# Reshaping a nanobody against a winged helix protein

The target was a winged helix DNA-binding domain-containing protein from Microbacteriaceae, and the starting design was a 121-residue nanobody.

Target sequence: MTLAPQHPRHRLDDLLQNAVRFSIMAALDRATTLGFREVRDAVEITDSALSKQVSALEAAGYLSVGKSFAGKMPRTSLTMTTEGRSAWRSHLAALREIAGIPD

Starting design: EVQLVESGGGLVKPGGSLRLSCAASGFTFSSGIMAWFRQAPGKEREFVSAIILGVYTFYVDSVKGRFTISRDNAKNSLYLQMNSLRAEDTAVYYCAAISLSGDSSGVPAYWGQGTLVTVSS

Predicted structure:
């Protein structure tokens, strides 16, 4: 049990400590929903690398994957969930406190 | 050991531009926070801008739209492009780094020695 305030680094989200997962959430923070290829290009990684990280974030409930078609072309979209946005904002708040960045 | 060396400060007229550089060693941008702070004479050091984990940027409201933080991973360098400079931007500008990868009870902030920016008519 915590008896006194802890250093803000203890409030960091372990999933979002990874730079790639952090970058994915940062992109979705700005747009909430983006296509898979848009996120891939913004984060500058391969399809397979993005797919792995999306699976981890989806499993944590931080984003959801939508499937649709534009004509015959399958489209995959990535959407930040309410839970994901909450986790993202908490993670950023801890980072801002560590860095001395004002709100 | 982390070392940070700022450069690019100088004297500029209002409305002018400067680019500050910070050469970093012993610190990887993708693993921590790089930031610019400034301190005007007789005032407390204040936050200017940060880049978190090499990708997510923040600015204090007074510099938004005028200042741009960026990085060059190949040179392990941080930059602050300052446009439309005002007299109120006169300060010593400091590069700062915070590693998130340590397991100690505190996360140290590393500071450079600063570079002076003077905005004067």
């Amino acid at each position: 049990m915590t008896l006194a305030p802890q250093h803000p680094r203890h409030r960091l989200d372990d999933l979002l400590q990874n730079a790639v997962r952090f970058s994915i959430m940062a992109a979705l923070d700005r747009a909430t929903t983006l296509g898979f290829r848009e996120v891939r290009d913004a984060v500058e990684i391969t399809d397979s690398a993005l797919s792995k990280q999306v699976s981890a974030l989806e499993a944590a409930g931080y984003l959801s994957v939508g499937k649709s078609f534009a004509g015959k072309m399958p489209r995959t979209s990535l959407t930040m969930t309410t839970e994901g946005r909450s986790a993202w904002r908490s993670h950023l708040a801890a980072l801002r406190e560590i860095a001395g960045i004002p709100d | 050991e982390v070392q940070l060396v700022e450069s690019g400060g100088g004297l500029v007229k209002p409305g002018g531009s400067l680019r500050l550089s910070c050469a970093a060693s012993g610190f990887t941008f993708s693993s921590g926070i790089m930031a610019w702070f400034r301190q005007a004479p007789g005032k407390e050091r204040e936050f200017v801008s940060a880049i978190i984990l090499g990708v997510y940027t923040f600015y204090v409201d007074s510099v938004k739209g005028r200042f741009t933080i960026s990085r060059d991973n190949a040179k392990n360098s941080l930059y602050l492009q300052m446009n439309s400079l005002r007299a109120e931007d006169t300060a010593v500008y400091y590069c700062a780094a915070i590693s998130l990868s340590g397991d100690s009870s505190g996360v140290p902030a590393y500071w450079g020695q600063g570079t002076l920016v003077t905005v004067s008519s």

All structures and effects on binding here were computed from a model's view of the interface, not measured. Residues are numbered sequentially along each chain, not by an antibody scheme.

The nanobody sat against a mostly helical surface. Its CDR2 loop gathered I52, L53, V55 and Y56 around the target's F22, while F58 lay against target R96 and I101. I33 in CDR1, with I98 and L100 in CDR3, covered the target's L95, I98 and A99. Framework residue F47 met target I101 and P102, and CDR3 also reached target R9.

1. The first mutant combined S30→T and I33→N in CDR1. S30 had grazed target A19, while I33 had rested on target L95 and A99. Together the replacements were predicted to weaken binding, and no reliable pose emerged. A polar asparagine probably suited that hydrophobic patch poorly, though the two effects could not be separated.

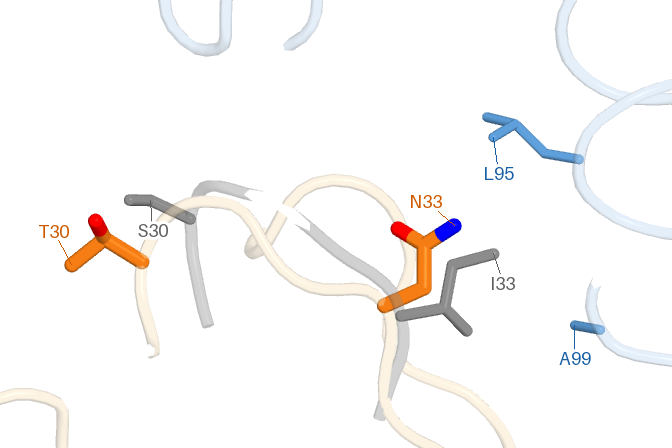
I33→N and S30→T laid onto the earlier pose near target L95 and A99, with old side chains gray, new ones orange and target residues blue. Throughout, dashed lines are the polar contacts of just the one model drawn; some don't hold up in repeat predictions, and the text doesn't count them.

2. I98→L altered a CDR3 residue that had touched the target's own I98 and A99. In predicted binding, the mutant was impaired. The model could not place it with confidence. Leucine is the same size as isoleucine but branches farther from the backbone, so shape may have mattered.

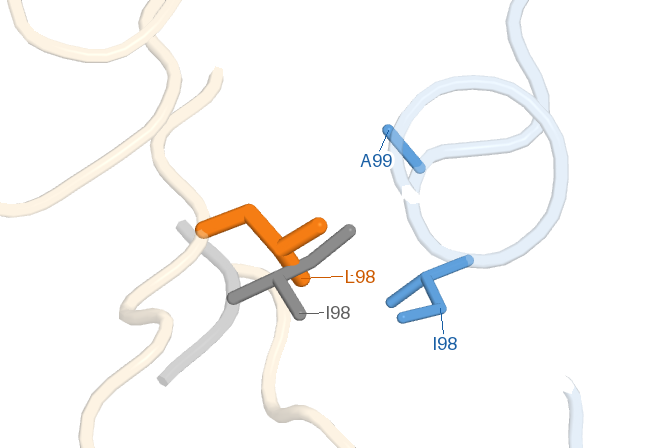
The binder's I98→L beside target I98 and A99.

3. I52→G removed a CDR2 side chain that had leaned on target F22. The mutant's modelled engagement with the target likely faded. Its position was uncertain, but glycine presumably left a gap beside the aromatic ring and loosened the loop.

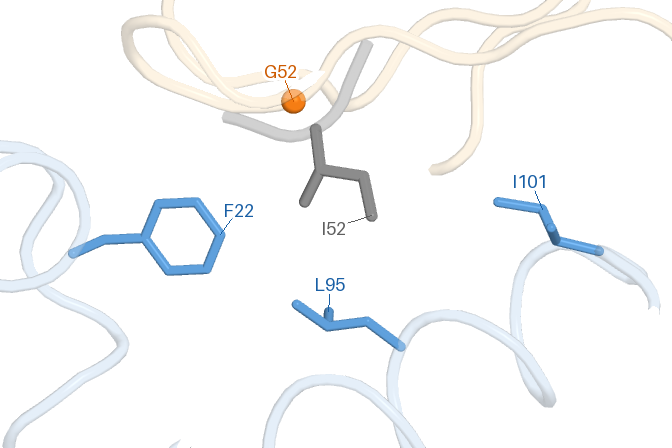
I52→G laid onto the earlier pose, with target F22, L95 and I101.

4. L53→M changed the neighbouring residue, which had also met target F22. Predicted binding strength seemed higher than for the starting design, and this mutant became the current lead. Methionine kept F22 and added target Q17, suggesting that its longer, flexible chain reached farther across the surface.

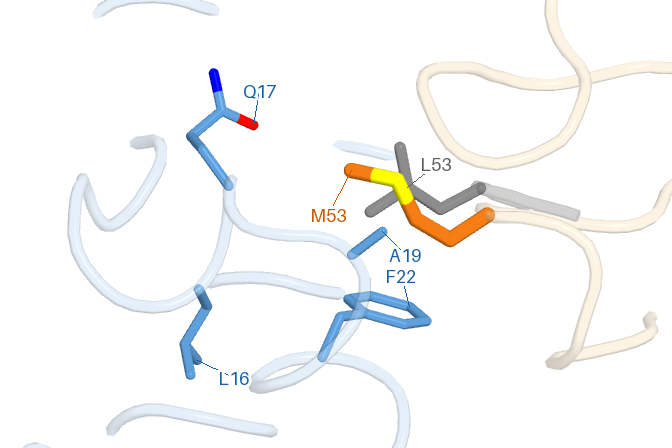
L53→M with target L16, Q17, A19 and F22.

5. I98→G stripped away the binder side chain facing target I98 and A99. Affinity was estimated to be far lower than that of the current lead. No dependable pose was found. Losing the hydrophobic contact and freeing the backbone at the base of CDR3 could both have contributed.

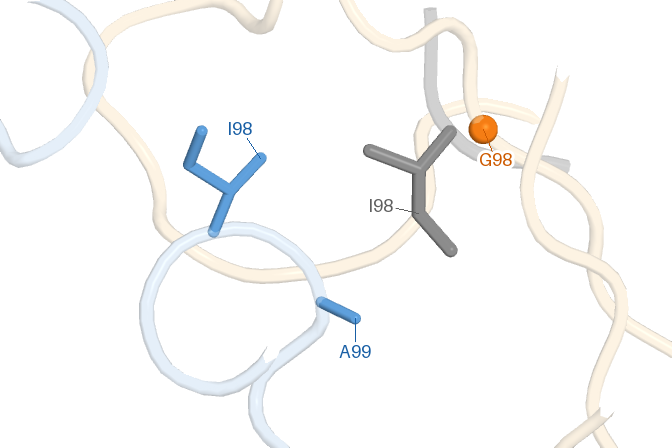
The binder's I98→G beside target I98 and A99.

6. I52→R put a long, charged residue where isoleucine had touched target F22 and L95. Set against the current lead, the mutant was a much weaker predicted binder. It had no trustworthy pose, perhaps because arginine was too bulky and too costly to bury among nonpolar neighbours.

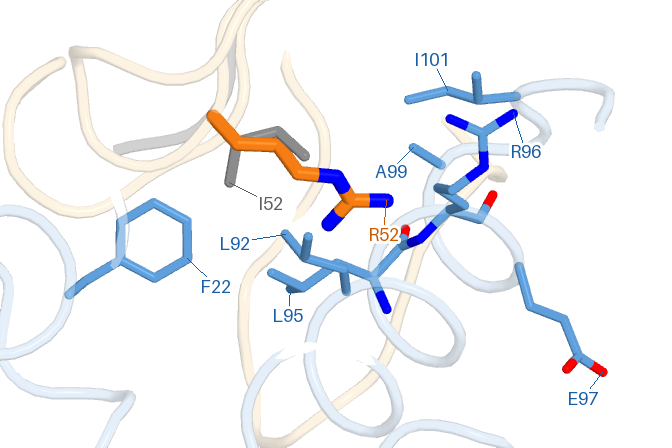
I52→R laid onto the earlier pose, with target residues including F22, L95 and R96.

7. V107→L enlarged a CDR3 residue that, in the current lead, only brushed target I98, A99 and G100. The replacement had essentially no effect on predicted binding and was not kept. Leucine merely skimmed target I98, so this position probably contributed little.

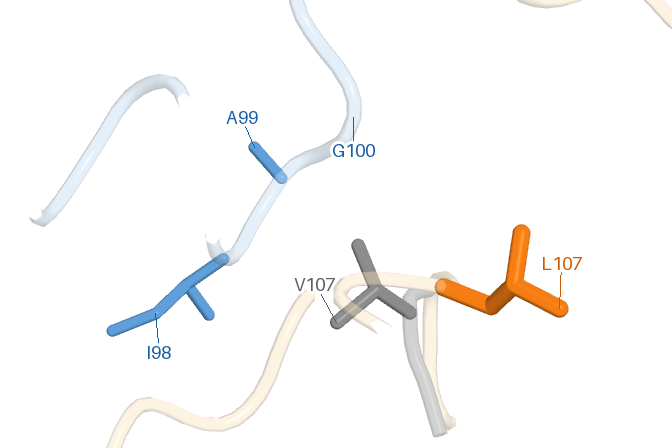
V107→L near target I98, A99 and G100.

8. F58→D exchanged a CDR2 ring lying against target R96 for a small acid. Computed binding was improved, and D58 joined M53 in the current lead. Aspartate formed a salt bridge with R96, while binder I52 lost its contacts with target F22 and L95, and binder Y56 lost target A26. The charge pairing, relief from the bulky ring, or both may have outweighed those losses.

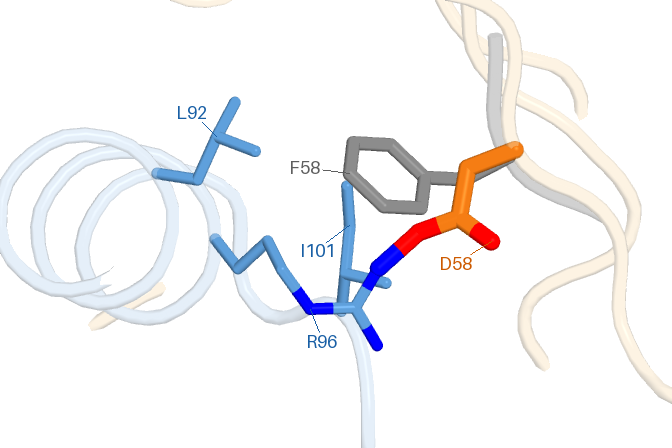
F58→D with target L92, R96 and I101.

9. D58→I and I98→V came together. D58 had paired with target R96, and the binder's I98 had touched target A99. Modelled engagement likely intensified, and both replacements were carried forward. I58 gave up the salt bridge but lay against target R96 and I101, V98 kept A99, and binder I52 regained target F22. Isoleucine plausibly suited I101 and the nonpolar stem of R96, though neither replacement could be credited alone.

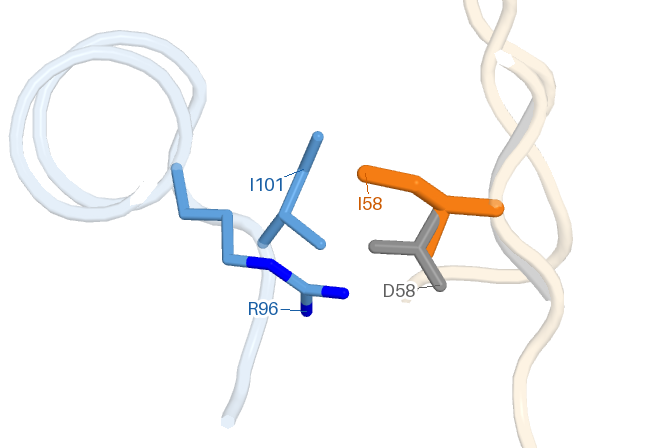
D58→I with target R96 and I101.

10. I58→Y was paired with S105→R in CDR3. I58 had contacted target R96 and I101, while S105 had scarcely reached target R9. Predicted binding strength seemed lower than for the current lead. Tyrosine lay along R96 and hydrogen-bonded to it but lost I101. Arginine met target H7 and P8 and hydrogen-bonded to the backbone of target Q6. Binder A50 and Y56 also gained contacts, so the contacts did not readily explain the decline, and either replacement could have caused it.

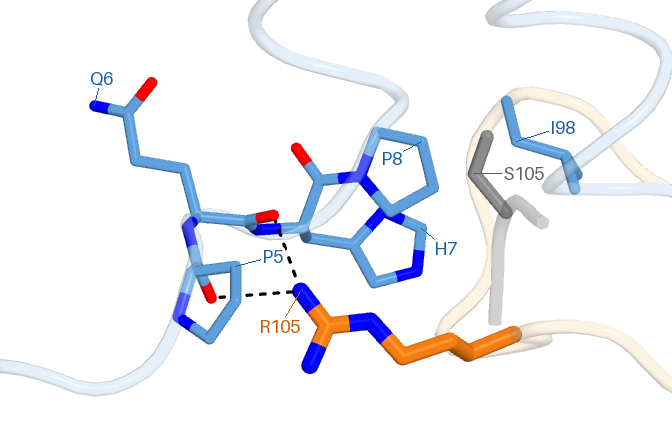
S105→R near target Q6, H7 and P8, with the old binder laid onto the new pose.

11. Y56→N shrank the CDR2 residue that had spanned target F22, W88 and L92. Affinity was estimated to be far below that of the current lead. Asparagine retained only F22 and was probably too short and polar to cover this hydrophobic patch.

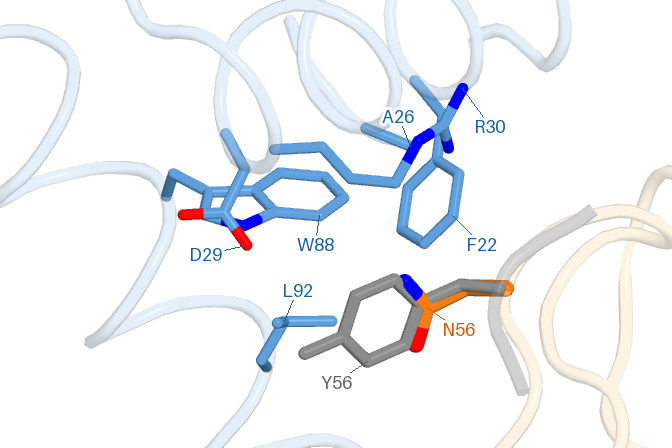
Y56→N with target residues including F22, W88 and L92.

12. M53→N replaced the methionine then resting on target A19 and F22. Compared with the current lead, the mutant was a weaker binder in the model. Asparagine held F22 but lost A19, consistent with a preference for a longer, nonpolar chain.

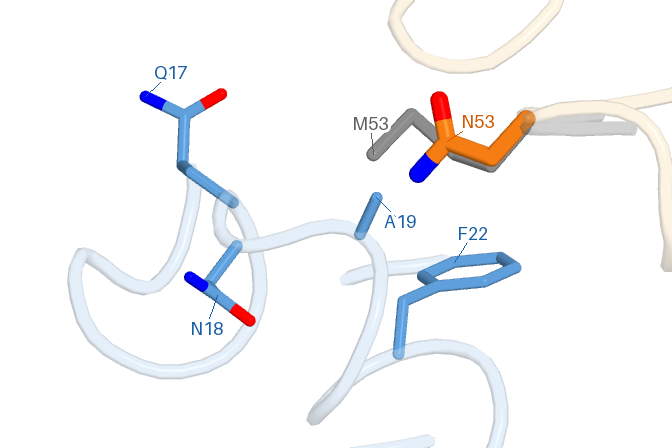
M53→N with target Q17, N18, A19 and F22.

13. I33→M changed the CDR1 residue seated on target L95 and A99. The replacement was predicted to weaken binding sharply. Methionine kept both partners, and binder M53 gained target Q17, so the contacts did not explain the drop. The site may have needed isoleucine's compact, branched shape.

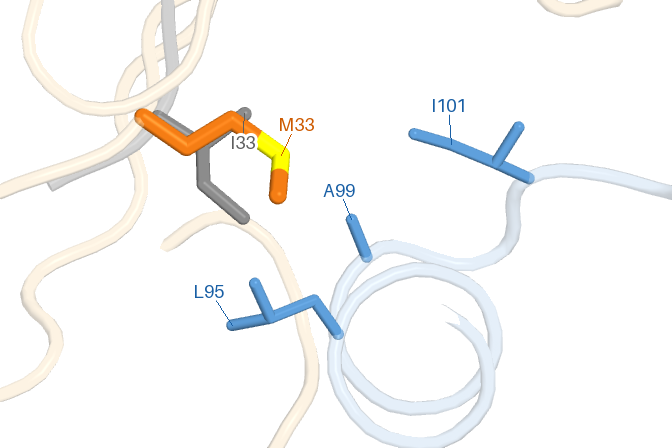
I33→M with target L95, A99 and I101.

14. I58→F restored the original ring where isoleucine had touched target R96 and I101. In predicted binding, this mutant was severely impaired. Phenylalanine kept only R96, although binder A50 picked up I101 and binder Y56 reached target A26. This single replacement supported isoleucine's value here and, with the aspartate and tyrosine mutants, suggested that aromatic rings fitted poorly.

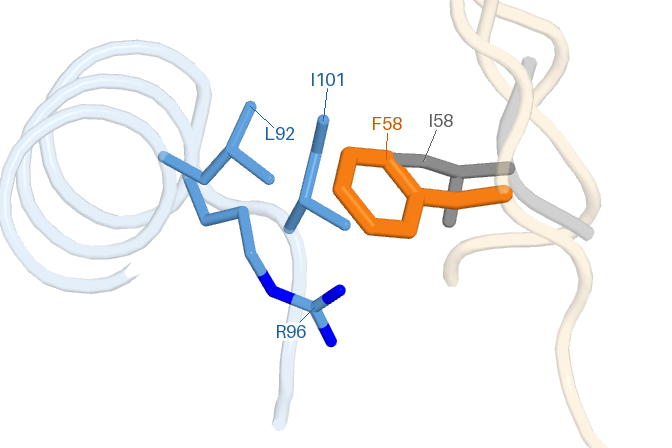
I58→F with target L92, R96 and I101.

15. I52→W introduced the largest side chain where isoleucine had met target F22 and L95. Modelled engagement likely faded, and by a wide margin. Tryptophan kept both and added target L92, R96 and I101, but binder I58 lost R96 and I101, and binder M53 lost target A19. The ring apparently gained its contacts by displacing its neighbours.

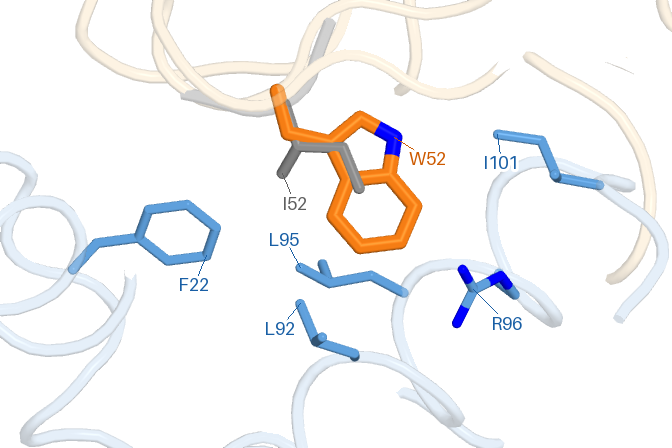
I52→W with target F22, L92, L95, R96 and I101.

16. Y56→L put an aliphatic chain in place of the ring touching target F22, W88 and L92. Computed binding strength seemed lower than for the current lead. Leucine kept F22 and L92 but missed W88, while binder V107 gained contact with target I98. The setback was smaller than with asparagine, suggesting that hydrophobicity did part of tyrosine's job and that the ring's reach also mattered.

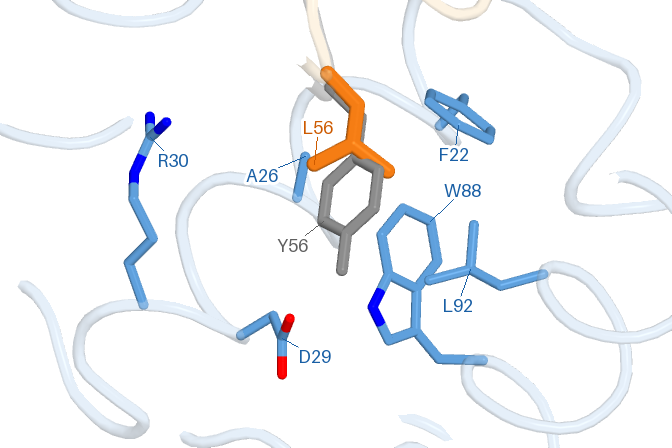
Y56→L with target residues including F22, W88 and L92.

The best design overall was mutant 9, which differed from the start by L53→M, F58→I and I98→V. It was predicted to bind far better than the starting design, with a confidently modelled interface.

Final design: EVQLVESGGGLVKPGGSLRLSCAASGFTFSSGIMAWFRQAPGKEREFVSAIIMGVYTIYVDSVKGRFTISRDNAKNSLYLQMNSLRAEDTAVYYCAAVSLSGDSSGVPAYWGQGTLVTVSS

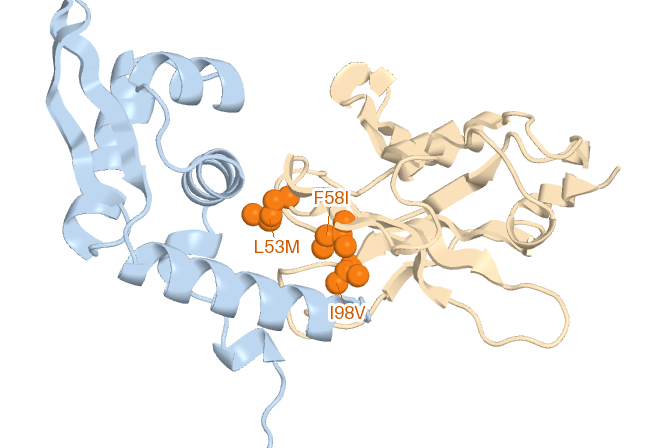
The final complex, with the target pale blue, the binder pale orange and side chains that differ from the start as orange spheres.

Against this target, the predictions favored a closely fitted, largely hydrophobic interface. Around target F22, that meant a medium-sized nonpolar residue at binder position 52, a long, flexible methionine at 53, and a tyrosine at 56 that also reached target W88 and L92. Along the target's L95 to I101 stretch, they favored compact side chains branched near the backbone: isoleucine at binder positions 33 and 58, and valine or isoleucine at 98. Binder F47, V55 and L100 completed the interface but were never varied.

The predictions disfavored glycine at 52 or 98, leucine at 98, methionine at 33, arginine or tryptophan at 52, asparagine at 53 or 56, and aromatic rings at 58. Charge was accepted at 58, where an acid could pair with target R96. Extra contacts alone were a poor guide to predicted binding, and the shape of each side chain appeared to matter more.